The binder covers a surface of the phenol hydroxylase small component from Sulfolobaceae where strands, loops and helices meet, and where lysines and arginines lie among methionines and aromatic rings. It is a 65-residue minibinder with three helices and a long loop between the first two.

Target sequence: MAEVIKSIMRKFPLGVAIVTTNWKGELVGMTVNTFNSLSLNPPLVSFFADRMKGNDIPYKESKYFVVNFTDNEELFNIFALKPVKERFREIKYKEGIGGCPILYDSYAYIEAKLYDTIDVGDHSIIVGEVIDGYQIRDNFTPLVYMNRKYYKLSSL

Starting binder: VSDDDDDDELDYDYIEQSSDEDSLFYVQYGLRKALERGLGPDSPDVKMYRRSIRVLERRIKRRKQ

Modelled complex:
């Protein structure tokens, strides 16, 4: 049944973001295709983290995280595939809330405080309360992830 | 299109991504913290971390040779 779910979800186009935190003085980040807005009052956002791979740990143990929105496909691949320590060596970033990195190439970002974590099956739902949000630039080409590729959008 | 369909295709599509090496570091840390809190070998978290370590170590070894 898990393989059927994965096969179907491969064809489901999803937005992509990079979540970053400062975990005990270490910069951590990862690409997610599970980011979503959750609530407006209070203002909450969420993403899923794999517990079997321990991807939940840095976010559960940090007070804050940043959600980075970028149209740079190379950044999504870096934060999905490269070792965490190497990711921050070659990219530009600035310091955000709680020392969380804000990626320079972001066209927008959200600063969040850890609000709740919920373990459900093999994942954790990481919930953040939005502290602040910034639109850096208005000219960007949003990407969707589907079938292991990134696609630009075209209007109908 | 990538030719890496077998290794990370489903993980990448469905869930946040991390290298096997980073995942191994995280689950080894998680195991150590669980043991420091006094959790025994039969606890769900200790079992999960030990299984993950075994799987990740095997995957890393196979990918290197």
């Amino acid at each position: 049944m898990a393989e059927v779910i994965k096969s179907i979800m491969r064809k489901f186009p999803l937005g992509v973001a990079i979540v970053t935190t400062n975990w005990k003085g270490e910069l951590v980040g990862m690409t997610v295709n599970t980011f979503n807005s959750l609530s407006l009052n209070p203002p909450l956002v969420s993403f899923f983290a794999d517990r079997m791979k321990g991807n939940d740990i840095p976010y559960k143990e940090s007070k804050y995280f940043v959600v980075n929105f970028t149209d740079n496909e190379e950044l999504f691949n870096i934060f999905a595939l490269k070792p965490v320590k190497e990711r921050f060596r070659e990219i530009k970033y600035k310091e955000g809330i709680g020392g969380c990195p804000i990626l320079y190439d972001s066209y927008a970002y959200i600063e969040a405080k850890l609000y709740d974590t919920i373990d459900v099956g093999d994942h954790s739902i990481i919930v953040g309360e939005v502290i602040d949000g910034y639109q850096i630039r208005d000219n960007f080409t949003p990407l969707v992830y589907m079938n292991r590729k990134y696609y630009k959008l075209s209007s109908l | 299109v990538s030719d890496d369909d077998d290794d990370d295709e489903l993980d990448y599509d469905y869930i946040e991504q991390s290298s096997d090496e980073d995942s191994l570091f995280y689950v080894q840390y998680g195991l150590r913290k669980a043991l420091e809190r006094g959790l025994g070998p039969d606890s769900p978290d200790v079992k999960m971390y030990r299984r993950s370590i075994r799987v990740l170590e095997r995957r890393i070894k196979r990918r290197k040779q």

All structures and binding changes described here are computed, not measured in an experiment. Each mutant is compared with its parent, the best design up to that point, and every substitution is in the binder.

## Mutant 1

The substitutions are p.Asp6Tyr, p.Gln17Arg and p.Leu56Phe. Gln17 rests against target Ala80, while Asp6 and Leu56 have no lasting contact.

This mutant is predicted to improve binding and becomes the parent. Tyr6 and Phe56 lie against target Met52 and Lys53, respectively, and the Arg17 backbone hydrogen-bonds to target Arg87. Covering that target loop with rings may help, though the three effects cannot be separated.

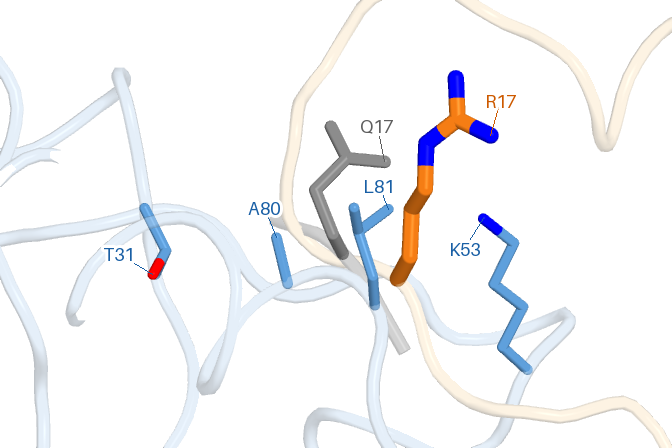
The p.Gln17Arg site, with the old side chain gray, the new one orange, and target Thr31, Lys53, Ala80 and Leu81 blue. These views use one predicted model apiece and draw its polar contacts as dashes; the discussion ignores those that don't recur across predictions.

## Mutant 2

Leucines enter through p.Tyr6Leu, p.Tyr14Leu and p.Ile15Leu. In the parent, Tyr6 touches target Met52, Tyr14 meets target Thr34 and His123, and Ile15 nestles among target Val16, Thr31, Val32, Asn33 and Tyr145.

The mutant comes out behind in the prediction. Leu6 and Leu15 keep the old partners, but Leu14 only grazes the target and binder Leu10 leaves target Met52. Looser packing is a plausible cause.

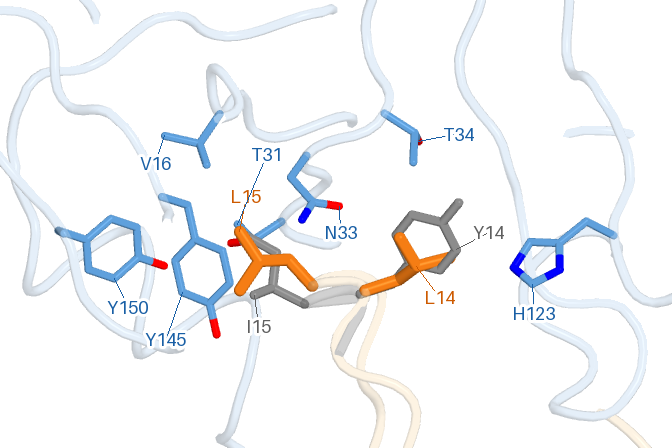
The p.Ile15Leu and p.Tyr14Leu sites with target Thr31, Asn33, Thr34 and His123.

## Mutant 3

Here p.Glu9Gln accompanies p.Tyr14Arg and p.Asp22Tyr. Glu9 skims target Lys6 and Met52, and Tyr14 touches target Thr34 and His123. Asp22, in the second helix, sits on target Pro83 and Val84 and hydrogen-bonds to the latter's backbone.

The combination is predicted to impair binding greatly. Tyr22 bonds to target Glu26 instead, and Arg14 retains only target His123. A short carboxylate is well suited to a backbone amide, so losing it may be costly.

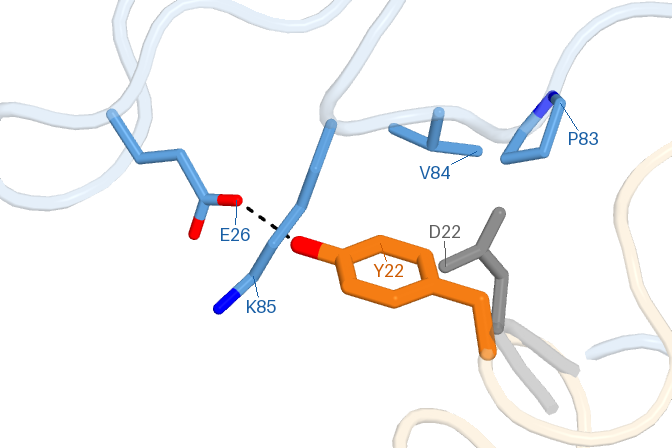
The p.Asp22Tyr site with target Glu26, Pro83, Val84 and Lys85.

## Mutant 4

This mutant carries p.Leu10Val, p.Asp13Ala and p.Glu16Asp. Leu10 covers target Met52 and Lys53, and Asp13 forms salt bridges with target Arg10 and Arg148. Glu16 hydrogen-bonds with target Thr31, Asp50, Asn55 and His123.

In the prediction it falls behind. Val10 loses its grip, Ala13 cannot form salt bridges, and Asp16 turns toward target Met30, Lys53 and Arg87. The new contacts apparently do not repay what the shorter side chains give up.

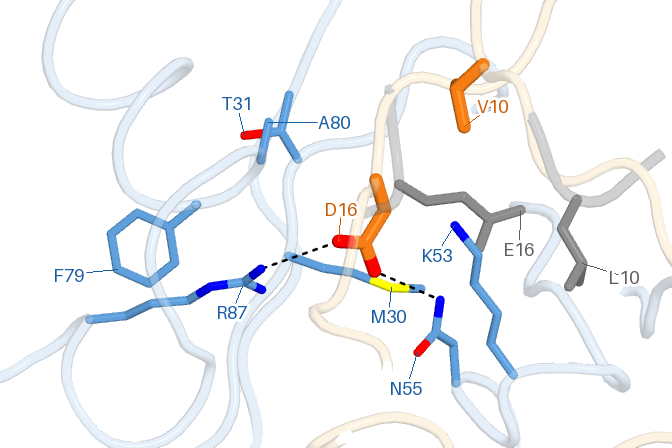
The p.Glu16Asp and p.Leu10Val sites with target Met30, Lys53 and Arg87.

## Mutant 5

With p.Leu10Phe, p.Tyr14Phe and p.Glu16Met, the contacts at stake are Leu10's with target Met52 and Lys53, Tyr14's with target Thr34 and His123, and Glu16's hydrogen bonds.

These changes are predicted to impair binding. Phe10 keeps the packing but not a backbone bond to target Lys53, and Phe14 moves to target Ala80 and Tyr145. Met16 lies against target Met30 and Phe48, probably a poor exchange for a polar side chain's bonds.

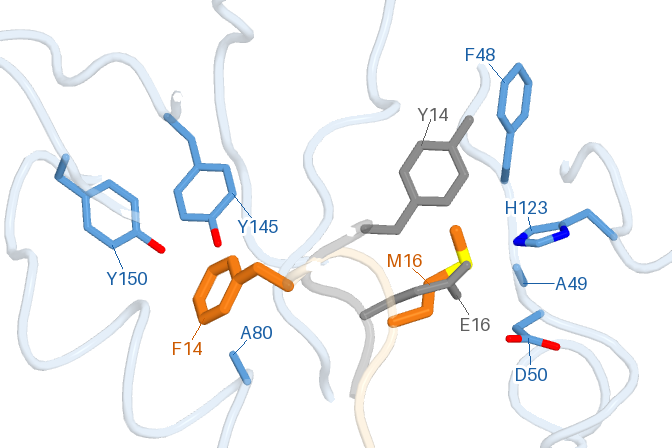
The p.Glu16Met and p.Tyr14Phe sites with target Phe48, Asp50, His123 and Tyr145.

## Mutant 6

Next come p.Ser18Tyr, p.Met48Trp and p.Tyr49Met. Ser18 hydrogen-bonds to target Asn55. In the third helix, Met48 lies on target Arg51 and Met52, and Tyr49 brushes target Arg51 and Ile57.

The prediction puts this mutant far behind. Tyr18 trades the hydrogen bond for packing, Trp48 leaves target Met52, and Met49 has no stable partner. Binder Glu16 also loses its backbone bond to target Thr31, suggesting that added bulk displaces the binder's loop.

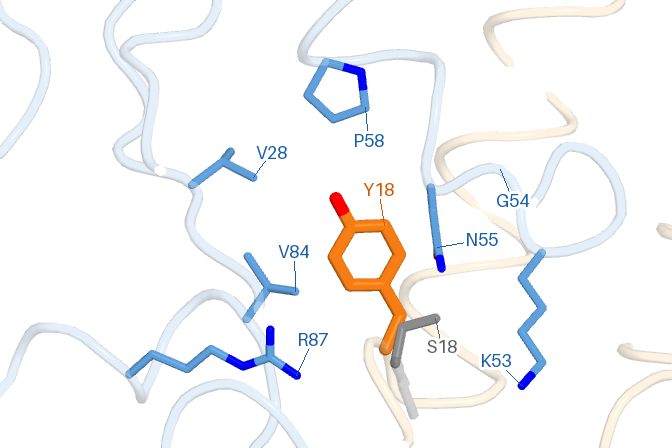
The p.Ser18Tyr site with target Asn55, Val84 and Arg87.

## Mutant 7

The set is p.Asp8Trp, p.Tyr26Ile and p.Tyr29Trp. Asp8's backbone bonds to target Lys6. Tyr26 rests on target Trp23, Gly54 and Pro58, while Tyr29 touches the same tryptophan and hydrogen-bonds to target Lys24 and Glu61.

Binding is predicted to be severely impaired. The binder shifts, Trp8 moves to target Met52, Ile26 loses target Pro58, and Trp29 packs without hydrogen bonds. The tyrosines may offer a fit that their replacements cannot copy.

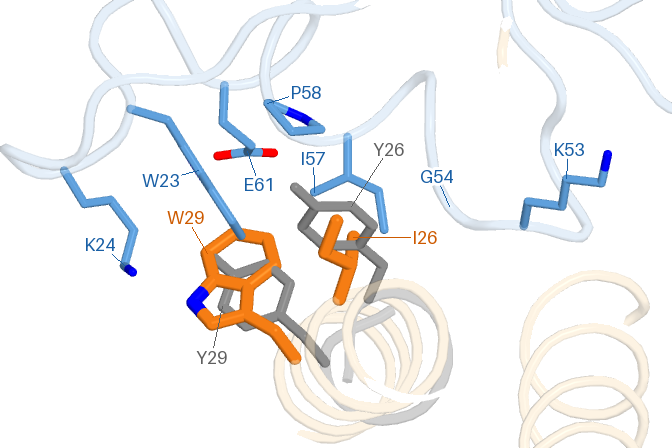
The p.Tyr26Ile and p.Tyr29Trp sites with target Trp23, Lys24, Pro58 and Glu61.

## Mutant 8

Now p.Glu16Asn joins p.Tyr26Phe and p.Tyr29Phe, altering the hydrogen-bonded loop glutamate and removing the hydroxyls from both rings beside target Trp23.

This design comes out far behind in the prediction. Both rings stay packed, but Phe29 cannot bond to target Lys24 or Glu61. Asn16 turns to target Met30 and Arg87, and binder Asp13 loses its salt bridges. Lost polar contacts in either region could be responsible.

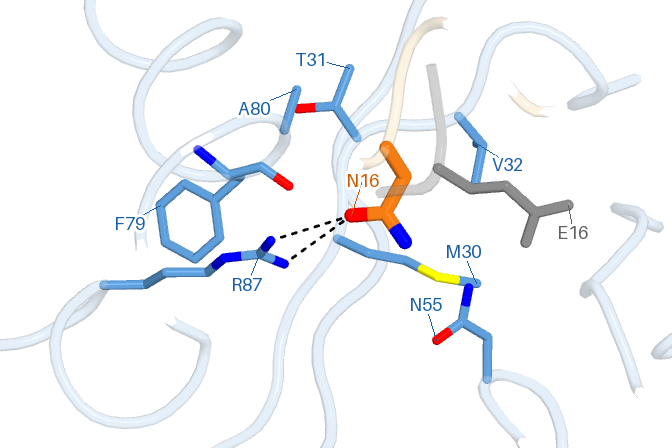
The p.Glu16Asn site with target Met30, Thr31, Asn55 and Arg87.

## Mutant 9

The substitutions p.Ile15Leu, p.Ser18Ala and p.Phe56Lys affect, in turn, packing around target Thr31, a hydrogen bond to target Asn55, and a ring on target Lys53.

Together they are predicted to impair binding sharply. Leu15 keeps most contacts, but Ala18 and Lys56 hardly reach the target, and binder Leu10 disengages. A lysine may be unwelcome beside this positively charged target loop.

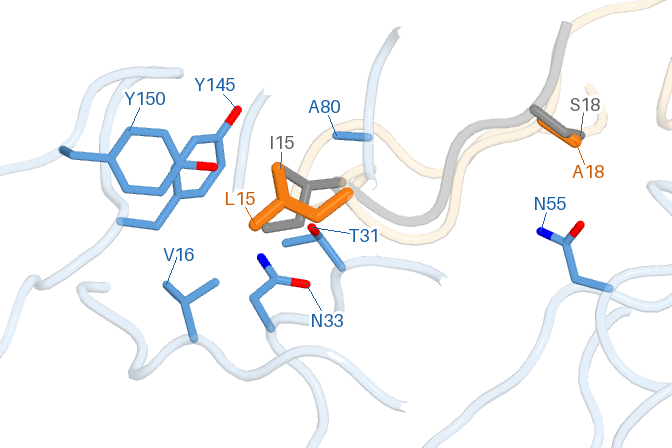
The p.Ile15Leu and p.Ser18Ala sites with target Val16, Thr31, Asn55 and Tyr145.

## Mutant 10

This design combines p.Asp8Gln, p.Glu16Lys and p.Met48Phe. Asp8 bonds through its backbone to target Lys6, Glu16 reaches target Thr31, Asp50 and His123, and Met48 covers target Arg51 and Met52.

It trails the parent by a wide margin in the prediction. Phe48 preserves the packing, but Gln8 lets go and Lys16 merely skims target Lys53 and Ala80. Nearby positive charges on the target may repel the new lysine.

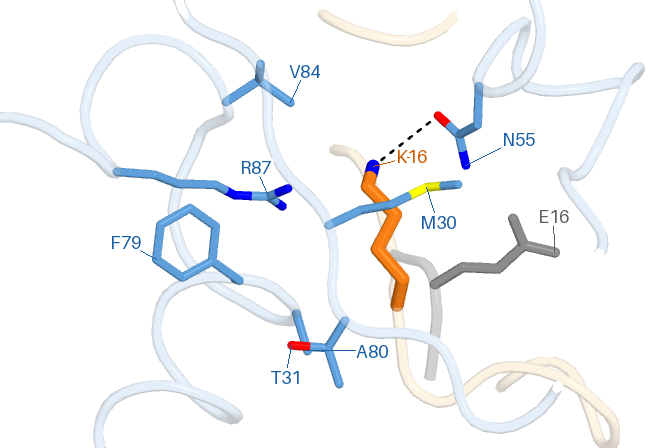
The p.Glu16Lys site with target Thr31, Asn55, Ala80 and Arg87.

## Mutant 11

The changes are p.Glu9Asp, p.Tyr14Ser and p.Ser23Glu. Glu9 lightly touches target Lys6 and Met52, Tyr14 leans on target Thr34 and His123, and Ser23 meets target Lys53.

Predicted binding is impaired. Asp9 gains salt bridges to target Arg10 and Arg148, and Glu23 stays on target Lys53, but Ser14 and binder Leu10 lose their packing. The new ion pairs seem insufficient to compensate.

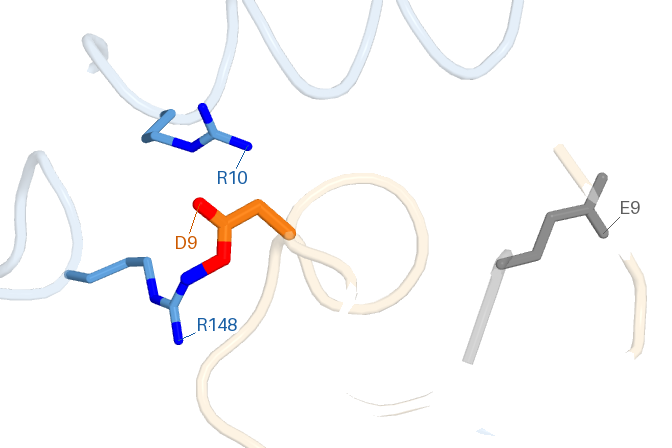
The p.Glu9Asp site with target Arg10 and Arg148, the parent overlaid on the mutant's pose.

## Mutant 12

Each helix changes, through p.Tyr6His, p.Asp22Arg and p.Asp45Pro. Tyr6 touches target Met52, Asp22 bonds to the backbone of target Val84, and Asp45 pairs with target Arg51.

The mutant lands far behind in the prediction. His6 leaves its partner, Pro45 makes no lasting contact, and Arg22 swaps the backbone bond for a salt bridge with target Glu26. As in mutant 3, reaching that glutamate appears not to offset the losses.

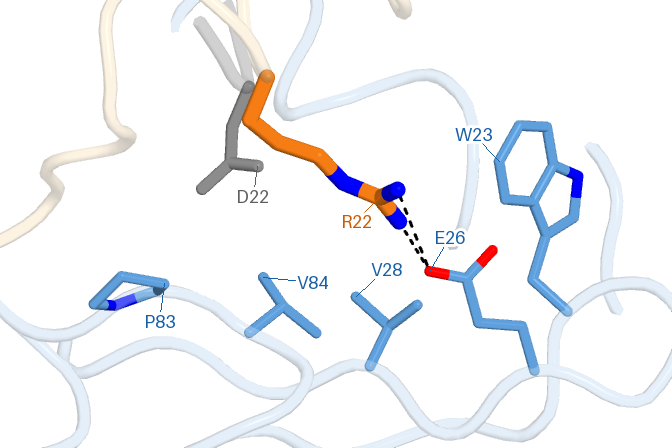
The p.Asp22Arg site with target Glu26, Pro83 and Val84.

## Mutant 13

Here the substitutions are p.Tyr14Asn, p.Val27Tyr and p.Met48Glu. Tyr14 contacts target Thr34 and His123, Val27 touches target Lys53, and Met48 spans target Arg51 and Met52.

A large impairment of binding is predicted. Tyr27 reaches target Gly54 and Ile57, but Asn14 makes only glancing contact, Glu48 comes away, and binder Leu10 loses its packing. Reduced hydrophobic cover over target Met52 and Lys53 is a likely contributor.

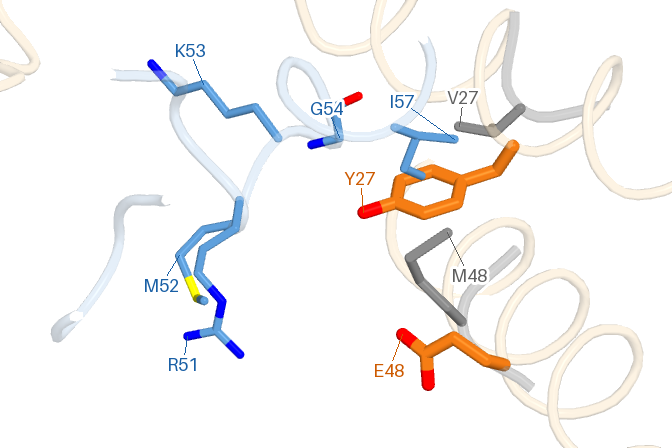
The p.Val27Tyr and p.Met48Glu sites with target Arg51, Met52, Lys53 and Gly54, the parent overlaid on the mutant's pose.

## Mutant 14

This mutant brings together p.Glu9Leu, p.Tyr14Asp and p.Ser18Gly. Glu9 grazes target Lys6 and Met52, Tyr14 rests on target Thr34 and His123, and Ser18 bonds to target Asn55.

It comes out ahead in the prediction and becomes the parent. Gly18 bonds backbone to backbone with target Ala80, and binder Glu16 rearranges to pair with target Arg87. Leu9 remains peripheral, and Asp14 sits near the like charge of target Asp50. Glycine's flexibility may let the loop settle, though its effect is not isolated.

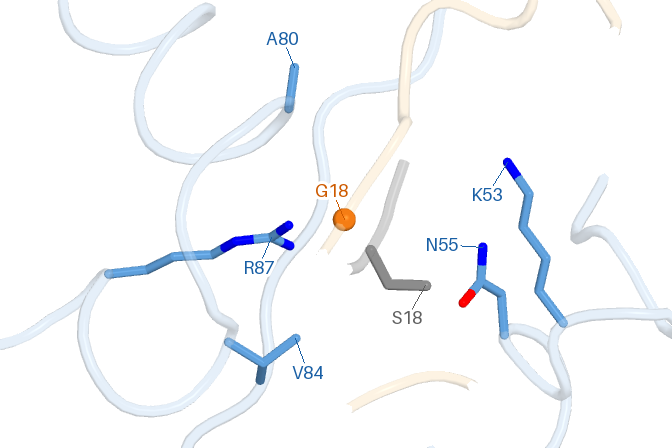
The p.Ser18Gly site with target Asn55, Ala80 and Arg87.

## Mutant 15

The new parent receives p.Glu16Ala, p.Ser23Gly and p.Tyr29Trp. Glu16 now engages target Met30, Lys53, Asn55 and Arg87, Ser23 touches target Lys53, and Tyr29 bonds to target Lys24 and Glu61.

The trio is predicted to impair binding heavily. Ala16 has only a backbone bond to target Asn55, Gly23 scarcely makes contact, and Trp29 loses the bond to target Lys24. Stripping position 16 of its polar side chain probably contributes.

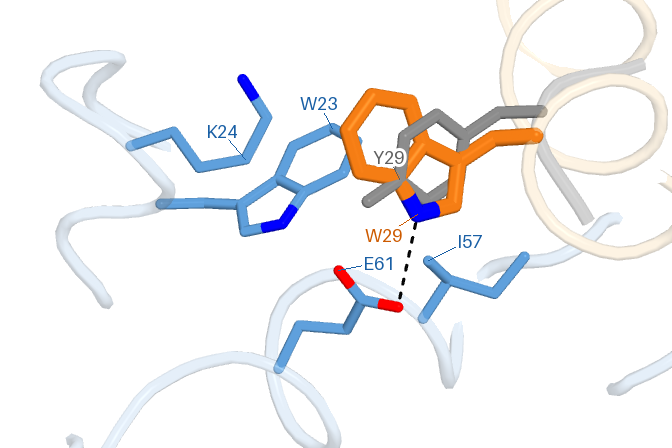
The p.Tyr29Trp site with target Trp23, Lys24, Ile57 and Glu61.

## Mutant 16

The next set is p.Ile15Trp, p.Ser19Trp and p.Tyr26Ile. Ile15 fits among target Thr31, Val32, Asn33, Tyr145 and Tyr150. Ser19 touches target Pro83, and Tyr26 lies on target Trp23, Gly54 and Pro58.

The prediction leaves this mutant far behind. The binder shifts, and although Trp19 keeps its partner, Trp15 touches only target Thr34 and Ile26 loses target Trp23 and Pro58. Tryptophan may be too large for position 15, and isoleucine again seems a poor stand-in for a ring.

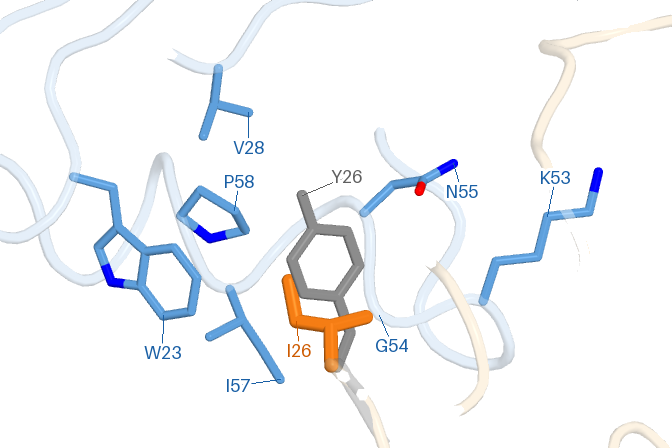
The p.Tyr26Ile site with target Trp23, Gly54, Ile57 and Pro58.

## Mutant 17

The loop takes p.Asp13Asn, p.Ile15Pro and p.Glu16Gln. Asp13 pairs with target Arg10 and Arg148, Ile15 occupies the site by target Thr31 and Tyr145, and Glu16 pairs with target Arg87.

This mutant is predicted to improve binding and is carried forward. Those salt bridges go, but Asn13 lies on target Met9 and Arg10, Pro15 stays in the site, and Gln16 hydrogen-bonds to the backbones of target Thr31 and Phe79. Binder Asp11 takes over target Arg148. Proline may stiffen the loop, while glutamine can both donate and accept hydrogen bonds, with more reach than asparagine.

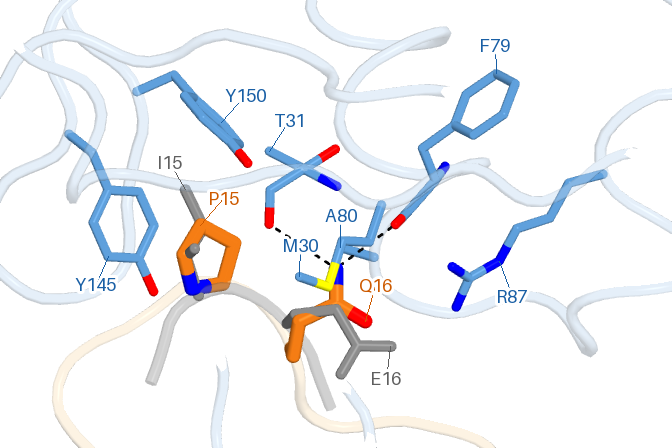
The p.Glu16Gln and p.Ile15Pro sites with target Met30, Thr31, Phe79 and Tyr145.

## Mutant 18

The substitutions are p.Leu10Glu, p.Ser23Phe and p.Asp45Glu. Leu10 covers target Met52 and Lys53, Ser23 touches that same lysine, and Asp45 forms a salt bridge with target Arg51.

The design comes out behind in the prediction. Phe23 keeps its contact, but Glu10 detaches and Glu45 loses the salt bridge. Position 10 probably needs a hydrophobic side chain, and length may matter alongside charge at 45.

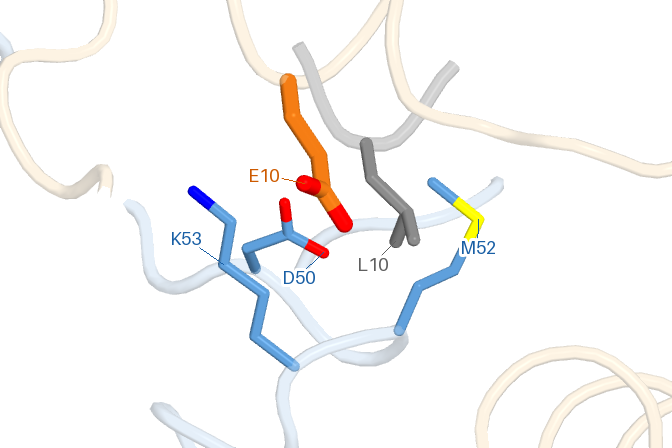
The p.Leu10Glu site with target Asp50, Met52 and Lys53.

## Mutant 19

Here p.Asp8Asn accompanies p.Tyr12Phe and p.Ser23Leu. Asp8's backbone bonds to target Lys6, Tyr12 rests on target His123, and Ser23 meets target Lys53.

These substitutions are predicted to impair binding greatly. Leu23 keeps its partner, but the binder shifts, Asn8 and Phe12 make only faint contact, and binder Leu9 and Leu10 leave target Met52. The contacts do not show which change triggers the movement.

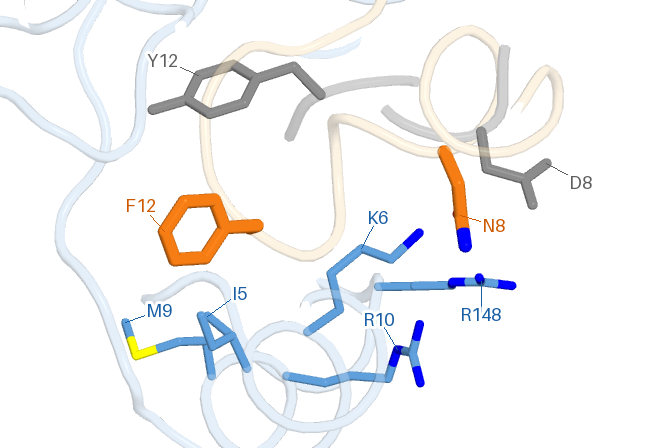
The p.Tyr12Phe and p.Asp8Asn sites with target Lys6, Arg10 and Arg148, the parent overlaid on the mutant's pose.

## What the predictions favor

The best design is mutant 17, which also inherits the substitutions of mutants 1 and 14. It comes out far ahead of the starting binder in the prediction, and its interface is modelled with confidence.

Final binder: VSDDDYDDLLDYNDPQRGSDEDSLFYVQYGLRKALERGLGPDSPDVKMYRRSIRVFERRIKRRKQ

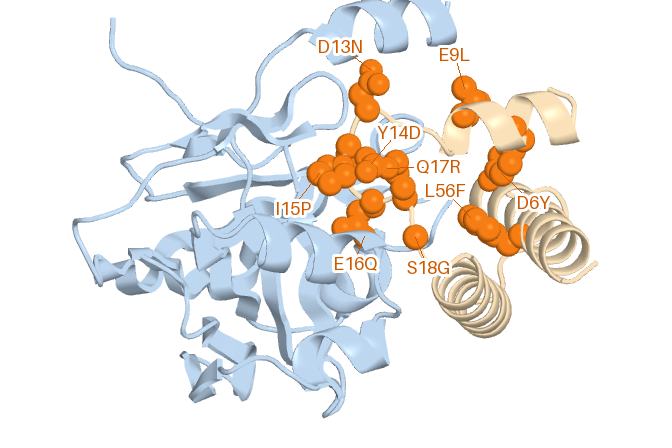
The final complex, with the target pale blue, the binder pale orange, and side chains that differ from the start as orange spheres.

Because substitutions always come in groups, preferences at single positions are inferences. The predictions favor hydrophobic cover over target Met52 and Lys53, supplied by binder Tyr6, Leu10, Val27, Met48 and Phe56, with binder Asp45 pairing with target Arg51. On the second helix, they favor a short acid at 22 for the backbone of target Val84, and tyrosines at 26 and 29 against target Trp23, the latter also bonding to target Lys24 and Glu61.

In the binder's loop, they favor a close fit to the target's backbone: compact proline at 15, long, polar glutamine at 16 and glycine at 18. Neither a ring at 14 nor a charge at 13 is essential. The changes to avoid, according to the predictions, are bulky rings at 15 or 18, a shortened, nonpolar or positive side chain at 16, charges at 10, 48 or 56, and replacement of binder Asp22, Tyr26 or Tyr29.